# Editing a nanobody against a YCII-related domain

The binder covers a patch of helices, strands and loops on a bacterial YCII-related domain-containing protein, where hydrophobic side chains mix with polar groups.

Target sequence: MSDVTHYLYKIQPSRPEMLTHGPTPKEAEIVSQHFAYLKQLTEQGVVILAGRTLNTDESSFGIVILQADSETTARQVMNHDPAVKHEVMHAELFPYRIALMAQNDGP

Starting nanobody: QVQLQESGGGLVEAGGSLRLSCLGSGLTSSIYAMGWFRQAPGKEREFVASINWYDDITNYADSVKGRFTISRDNAKNTVYLQMSSLKPEDTAVYYCAGAYEMWGTVWGQGTQVTVSS

This is the structural model for those sequences.
């Protein structure tokens, strides 16, 4: 039984030139599906945060922080991401502790 | 949403110069990189140049290095492509593109550049 309730997956393009030289038509289609997938999960409360670093060199990466009851469930969420499923991006899963989070409710 | 509009295309003699502009409007704060692509008749759209707004790093296709320069203004809403030493092989529709949100791309409608010999 795991105490972990959050997971992070780190995601990076399989082809670095997608960032420097633009996507192929196939990559663009899959990336669109990937964004829709994450948007839906965020609306459902499964994904807490999704984003990317703004640099375009090979050290660039994105992260997805999600809630799951088990590593198995978190890995299924990661593997069903269209970008991961179709190998447009590769990803690695980590158990994660949200230690601090700013309150973002505005004035 | 983001919209991109190109301008500055036209007819120019070989060896000449042209400056393309790309104006972004709408939710432009979501754009973190912009670039130029081109498509000649019967060919695939190809990368020309890009600039990352975060660190100002530029990239160029080998075929245009030394002849084309990408830049942006301080307002971050406009990107330019200065084209010099133009060749007939540069004839194409030039598209502005912007990287936005996580990995998405938004495209302009294109502007024709024709280089006569």
């Amino acid at each position: 039984m795991s105490d972990v309730t959050h997971y992070l997956y780190k995601i990076q393009p399989s082809r670095p030139e997608m960032l420097t030289h633009g996507p192929t038509p196939k990559e663009a289609e899959i990336v669109s599906q990937h964004f829709a997938y994450l948007k839906q999960l965020t609306e459902q409360g499964v994904v807490i945060l999704a984003g990317r670093t703004l640099n375009t060199d090979e050290s660039s990466f994105g992260i997805v922080i999600l809630q799951a009851d088990s590593e198995t469930t978190a890995r299924q969420v990661m593997n069903h991401d269209p970008a991961v499923k179709h190998e447009v991006m590769h990803a690695e899963l980590f158990p994660y502790r949200i230690a601090l989070m700013a309150q973002n409710d505005g004035p | 949403q983001v919209q991109l509009q190109e301008s500055g295309g036209g007819l120019v003699e070989a060896g000449g110069s042209l400056r393309l502009s790309c104006l972004g409007s709408g939710l432009t704060s979501s754009i973190y990189a912009m670039g130029w692509f081109r498509q000649a008749p019967g060919k695939e759209r190809e990368f020309v140049a890009s600039i990352n707004w975060y660190d100002d790093i530029t990239n160029y296709a080998d075929s245009v290095k030394g002849r084309f320069t990408i830049s942006r203004d301080n307002a971050k809403n406009t990107v330019y492509l200065q084209m010099s030493s133009l060749k007939p092989e540069d004839t194409a529709v030039y598209y502005c593109a912007g990287a936005y949100e996580m990995w998405g791309t938004v495209w302009g409608q294109g502007t024709q550049v024709t280089v006569s010999s």

Numbering runs sequentially along each chain, without an antibody scheme. All structures and effects on binding are computed predictions, not measurements.

At the start, the binder's CDR3 loop sets M102 and W103 against the target's helices and strands. CDR1 and CDR2 meet target T20, R52 and L54, while the framework rests on target H21 and G22. Each trial edits the parent sequence, meaning the best design so far.

## Trial 1: Y32F and G104Y

Problem: Rate Y32F with G104Y as positive, negative or null for predicted affinity.

Solution: Strongly negative. Binder Y32 hydrogen-bonds to target R52 and packs against R52 and L54, while binder G104 grazes target V31. The variant has no reliable pose. The lost hydroxyl or the added bulk could be responsible.

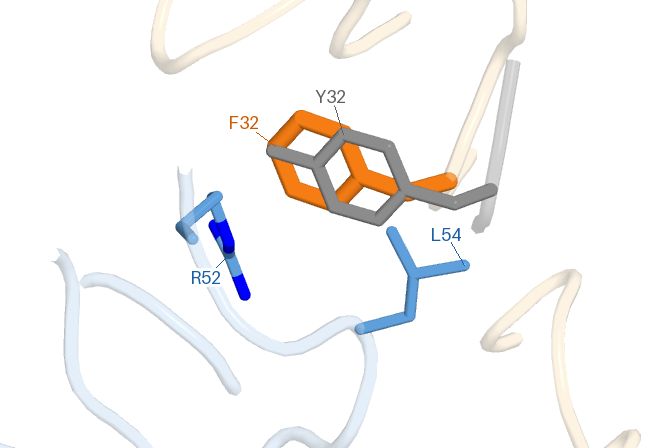
Y32F beside target R52 and L54, with the old side chain gray, the new one orange and target residues blue. Here and below, any dashes link polar atoms that lie close in one sampled model; some don't hold up in repeat predictions, and the text doesn't count them.

## Trial 2: W103I

Problem: Is the W103I variant predicted to bind more tightly than the parent sequence?

Solution: No, much more weakly. The tryptophan contacts target P13, L19, V31, H34, R52, F61 and M89. With isoleucine, no convincing complex emerges, perhaps because a short, branched side chain cannot span this pocket.

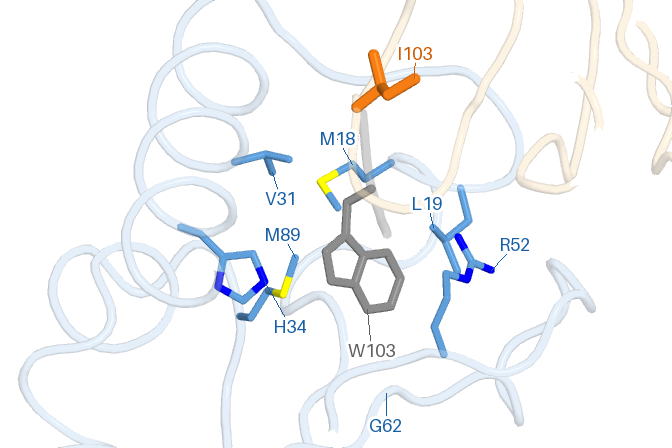
W103I, overlaid on the parent's pose, near target L19, V31 and R52.

## Trial 3: Y54E and N59H

Problem: Is the Y54E, N59H variant expected to bind less well?

Solution: Yes, far less well. In CDR2, Y54 lies against target L54 and N59 brushes target T20. The variant's placement is uncertain. A carboxylate is a poor partner for leucine, though the histidine may also contribute.

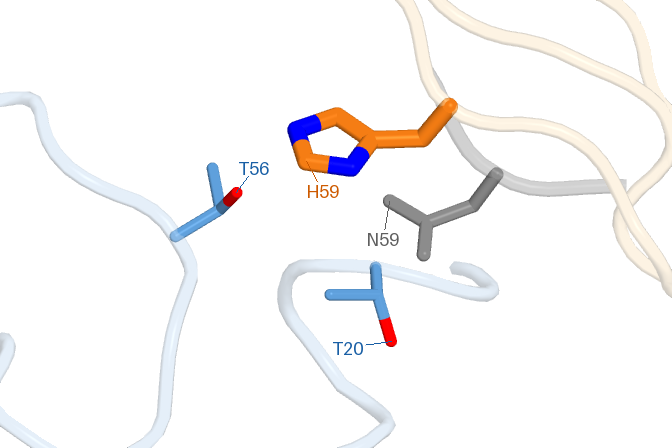
N59H near target T20 and T56.

## Trial 4: Y54T

Problem: Up, down or flat: predicted binding after Y54T?

Solution: Sharply down, with no dependable pose. Threonine, like glutamate, removes the binder's ring from target L54, which suggests that this broad hydrophobic contact matters.

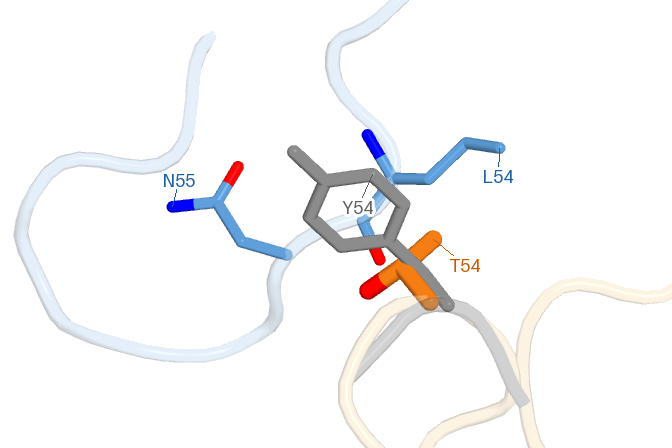
Y54T, overlaid on the parent's pose, beside target L54 and N55.

## Trial 5: W103Y

Problem: Does W103Y bring about stronger predicted binding?

Solution: Yes, and it joins the parent sequence. Tyrosine keeps the contacts with target L19, V31, R52 and M89, trades P13, H34 and F61 for I11 and M18, and hydrogen-bonds to the G62 backbone. The pocket seems to suit a ring with a polar tip.

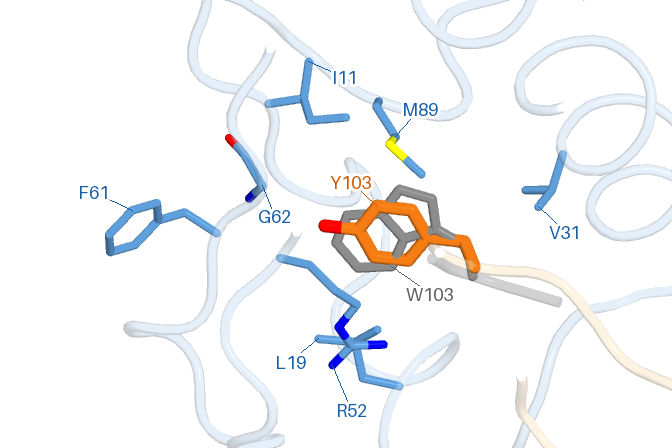
W103Y among target I11, L19, V31, R52, G62 and M89.

## Trial 6: N52F and N59T

Problem: Is N52F with N59T positive, negative or null for predicted affinity?

Solution: Very negative. Binder N52 hydrogen-bonds to the target's L54 backbone and touches T56; binder N59 meets target T20 and H21. The variant cannot be placed reliably. Phenylalanine cannot form that hydrogen bond, but neither edit is tested alone.

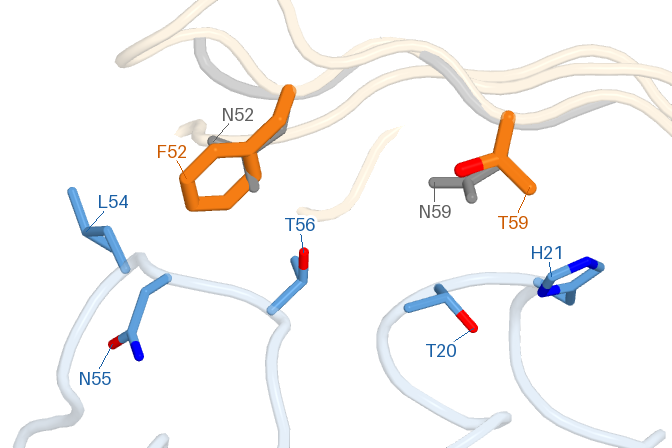
N52F and N59T, overlaid on the parent's pose, near target T20, H21, L54 and T56.

## Trial 7: D55G and M102F

Problem: With D55G and M102F, is the binder modelled to hold the target more tightly?

Solution: No, far less tightly, and its pose is unresolved. Binder D55 only skims target N55, whereas M102 nestles among target I11, F35, L38, A50, G51 and R52. A rigid ring may not fit where flexible methionine does, though glycine could also loosen CDR2.

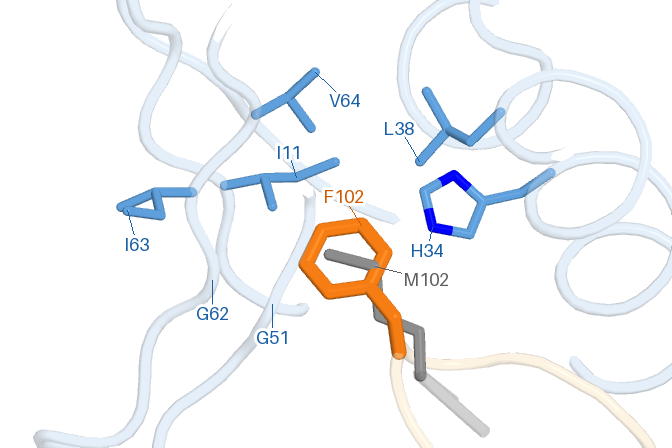
M102F near target I11, L38 and G51.

## Trial 8: E101V

Problem: Is the E101V variant predicted to bind less well?

Solution: Yes, by a wide margin. Glutamate rests on target F35, while valine meets target R52. Binder M102 gains a backbone hydrogen bond to target H34, Y103 exchanges target I11 for P13, and Y54 leaves target N55. These shifts do not clearly explain the drop; branching might strain CDR3.

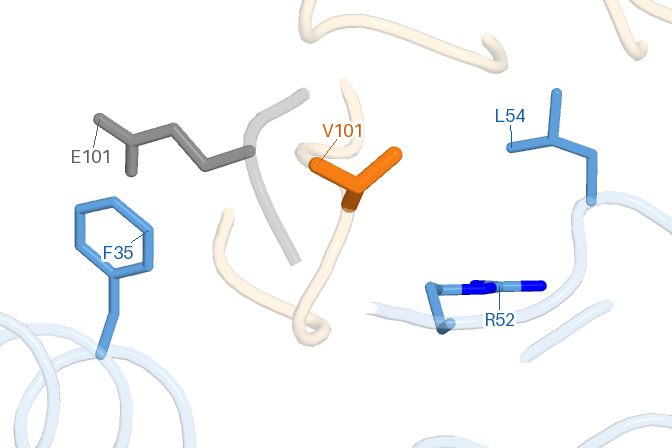
E101V near target F35, R52 and L54.

## Trial 9: S50N and N52R

Problem: After S50N and N52R, is computed binding up, down or flat?

Solution: Far down. Binder S50 and N52 hydrogen-bond to the target backbone at T20 and L54, respectively. Their replacements lose these bonds and only graze the L54 to T56 stretch, a likely cause of the decline. Target H21 also swaps binder N59 for F37.

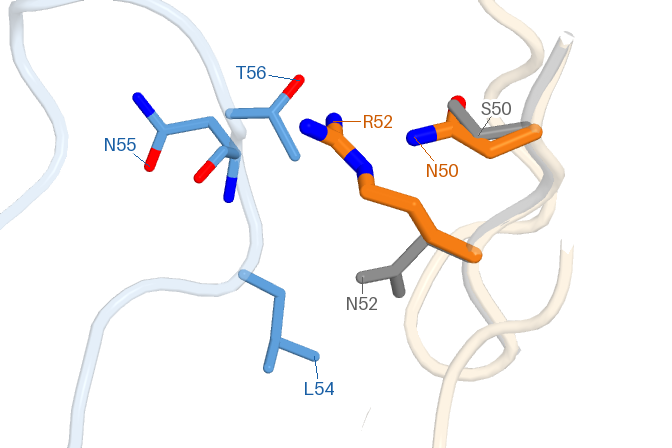
S50N and N52R near target L54, N55 and T56, with the old binder overlaid on the new pose.

## Trial 10: M102I and T105I

Problem: Do M102I and T105I strengthen predicted binding?

Solution: No, it weakens greatly, leaving no trustworthy pose. In the parent, T105 hardly reaches target P23, while M102 fills the space by target L38 and A50. Isoleucine may lack methionine's reach, although the edits cannot be separated.

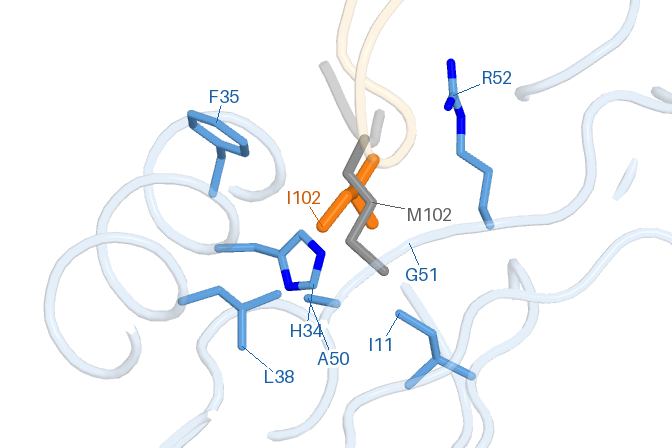
M102I near target F35, L38, A50 and G51.

## Trial 11: D55L and M102E

Problem: Rate the expected effect of D55L with M102E on affinity.

Solution: Strongly negative, with no settled binding position. Binder D55 has just a glancing contact with target N55, so suspicion falls on M102E, which would bury a charge in a largely hydrophobic site.

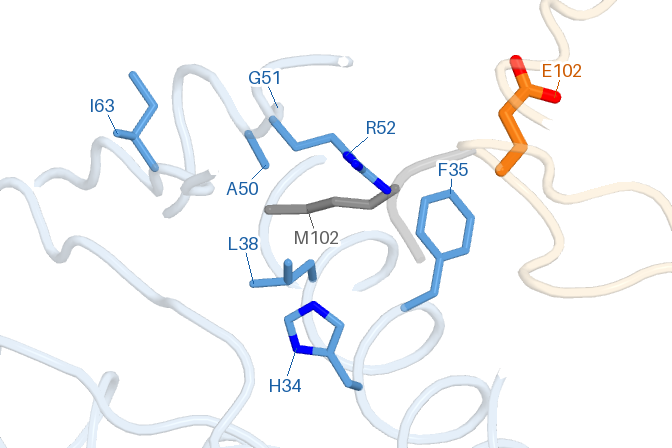
M102E, overlaid on the parent's pose, near target F35, L38 and A50.

## Trial 12: E101G and T105L

Problem: Should the E101G, T105L variant bind more tightly, according to the prediction?

Solution: Yes, and both edits are carried forward. Glycine gives up most of the contact with target F35, while leucine packs against target P23, which threonine scarcely reached. Added hydrophobic contact, a freer CDR3 backbone, or both may help.

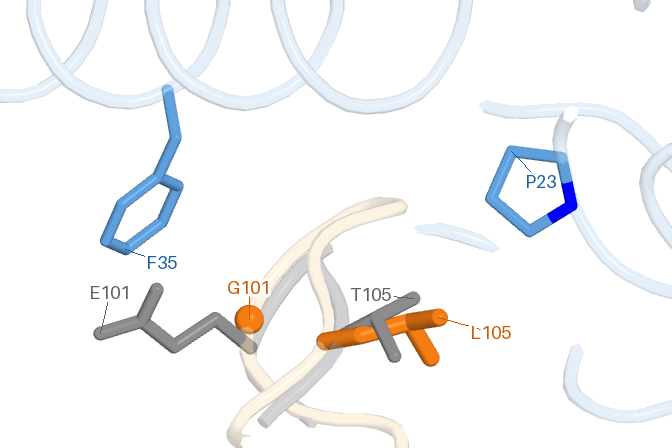
E101G and T105L with target F35 and P23.

## Trial 13: S50K and W53F

Problem: Is the S50K, W53F variant expected to bind less well?

Solution: No, it is predicted to bind better, and it becomes the parent sequence. Serine hydrogen-bonds to the target's T20 backbone; the longer lysine bonds to the L19 backbone and lies along T20. Binder position 53 has no steady target contact either way, though an indirect effect remains possible.

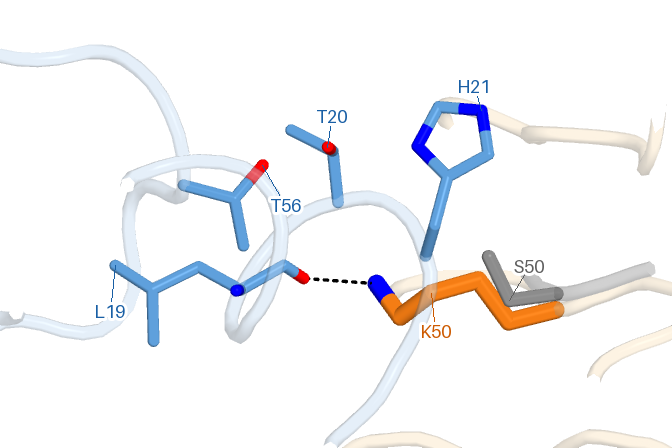
S50K beside target L19, T20 and H21.

## Trial 14: Y103G and L105V

Problem: Up, down or flat: modelled binding after Y103G and L105V?

Solution: Steeply down, without a credible pose. Glycine removes the ring and its hydrogen bond to target G62, and valine shortens the side chain facing target P23. The emptied pocket is probably the greater loss.

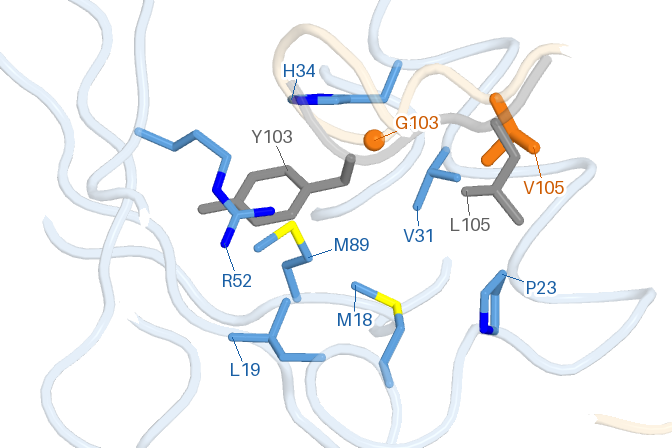
Y103G and L105V, overlaid on the parent's pose, near target L19, P23, V31 and M89.

## Trial 15: M102N and Y103F

Problem: Does M102N with Y103F yield stronger predicted binding?

Solution: No, much weaker, and the pose is in doubt. Asparagine replaces methionine's hydrophobic contact with target F35, L38, A50 and G51. Phenylalanine lacks the hydroxyl that presumably bonds to target G62. Either could be costly.

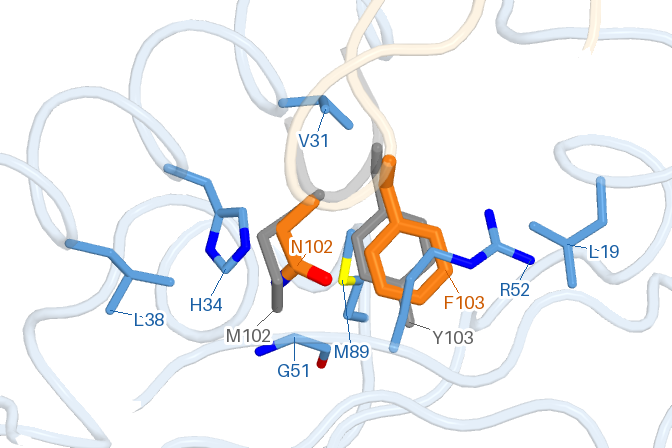
M102N and Y103F near target L19, V31, L38 and G51.

## Trial 16: G101A and Y103N

Problem: Are G101A and Y103N together positive, negative or null for computed affinity?

Solution: Heavily negative; no clear pose appears. Binder G101 only brushes target F35, but Y103 is enclosed by target side chains. Asparagine probably cannot replace that ring, and alanine's share is unknown.

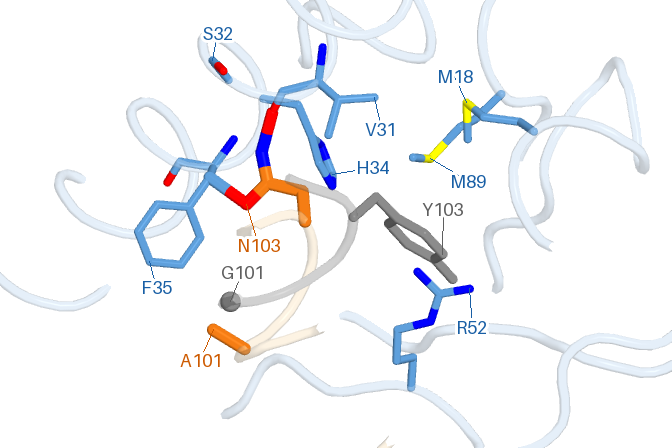
G101A and Y103N near target V31, F35, R52 and M89.

## Trial 17: N59L

Problem: Does N59L tighten predicted binding?

Solution: No, it is far weaker. Leucine touches target T20 just as asparagine does, but binder E44, K50 and M102 lose contact with target P25, T20 and F35, respectively. The polar amide may help seat the binder.

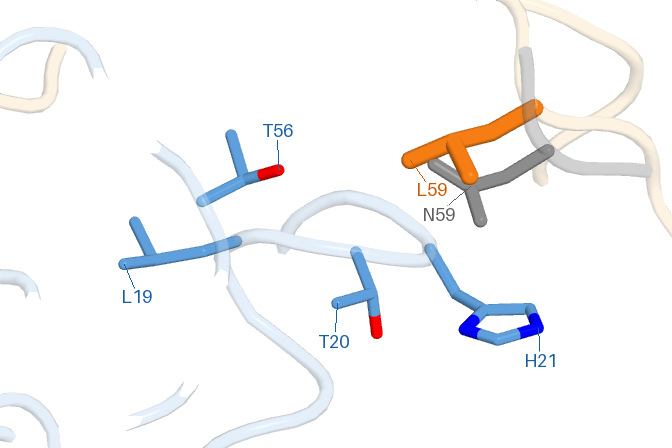
N59L near target L19, T20 and H21.

## Trial 18: Y103W

Problem: Is the Y103W variant modelled to bind less well?

Solution: Yes. Tryptophan fills much the same pocket, trading target L19 for H34, but touches G62 without hydrogen-bonding to it. Binder E44 also leaves target P25, and M102 leaves F35. This supports a role for tyrosine's hydrogen bond.

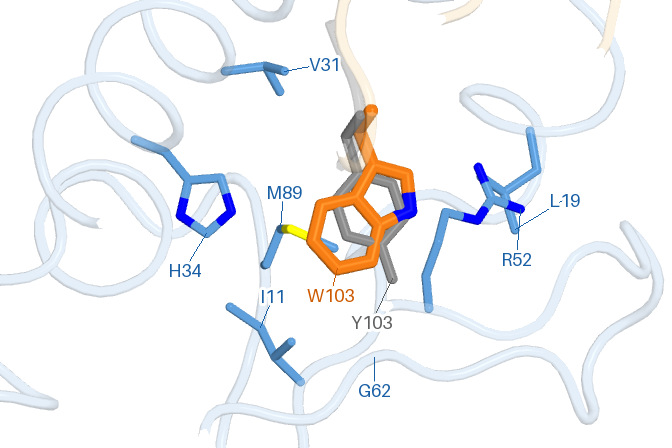
Y103W among target I11, V31, H34 and G62.

## Trial 19: K50S and Y103W

Problem: Is predicted binding up, down or flat with K50S and Y103W?

Solution: Down. Serine bonds to the target's T20 backbone instead of L19. Tryptophan packs widely and hydrogen-bonds to target H34 instead of G62, while binder M102 loses target F35. Since Y103W alone also sets the design back, lysine's contribution remains unclear.

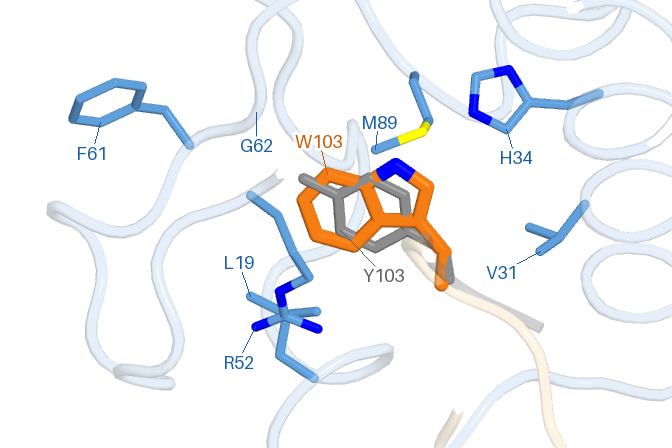
Y103W near target H34, F61 and G62.

## The resulting design

The best design comes from trial 13 and carries S50K, W53F, E101G, W103Y and T105L. It is predicted to bind far better than the starting nanobody, with a confidently modelled interface.

Final sequence: QVQLQESGGGLVEAGGSLRLSCLGSGLTSSIYAMGWFRQAPGKEREFVAKINFYDDITNYADSVKGRFTISRDNAKNTVYLQMSSLKPEDTAVYYCAGAYGMYGLVWGQGTQVTVSS

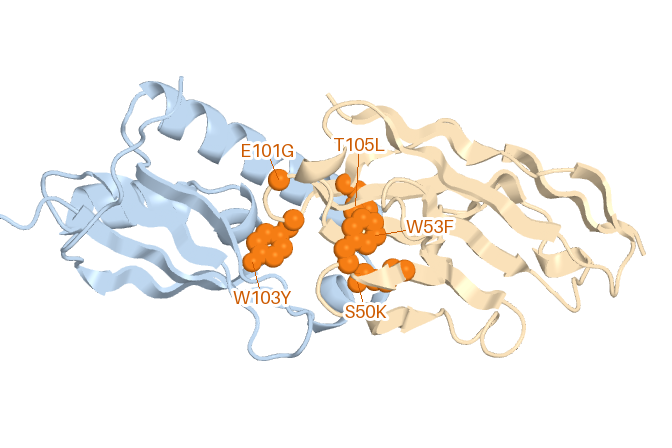
The final complex, with the target pale blue, the binder pale orange and the changed side chains as orange spheres.

## What this target wants

The predictions favor an interface centered on CDR3. Binder position 103 needs an aromatic ring among target I11, M18, L19, V31, R52 and M89, preferably tyrosine with its bond to the G62 backbone. Position 102 appears to suit flexible, hydrophobic methionine against target L38, A50 and G51; every replacement fares badly, though always alongside another edit. Glycine at 101 and leucine at 105, the latter on target P23, are favored as a pair.

Around this core, the predictions favor binder Y54 on target L54, N59 on target T20, and K50, introduced with F53, reaching the target's L19 backbone. Binder Y32 and N52 are best left alone, on evidence from paired edits only. Avoid small side chains at 103, valine at 101, threonine at 54 and leucine at 59: added hydrophobicity alone does not ensure a better predicted fit.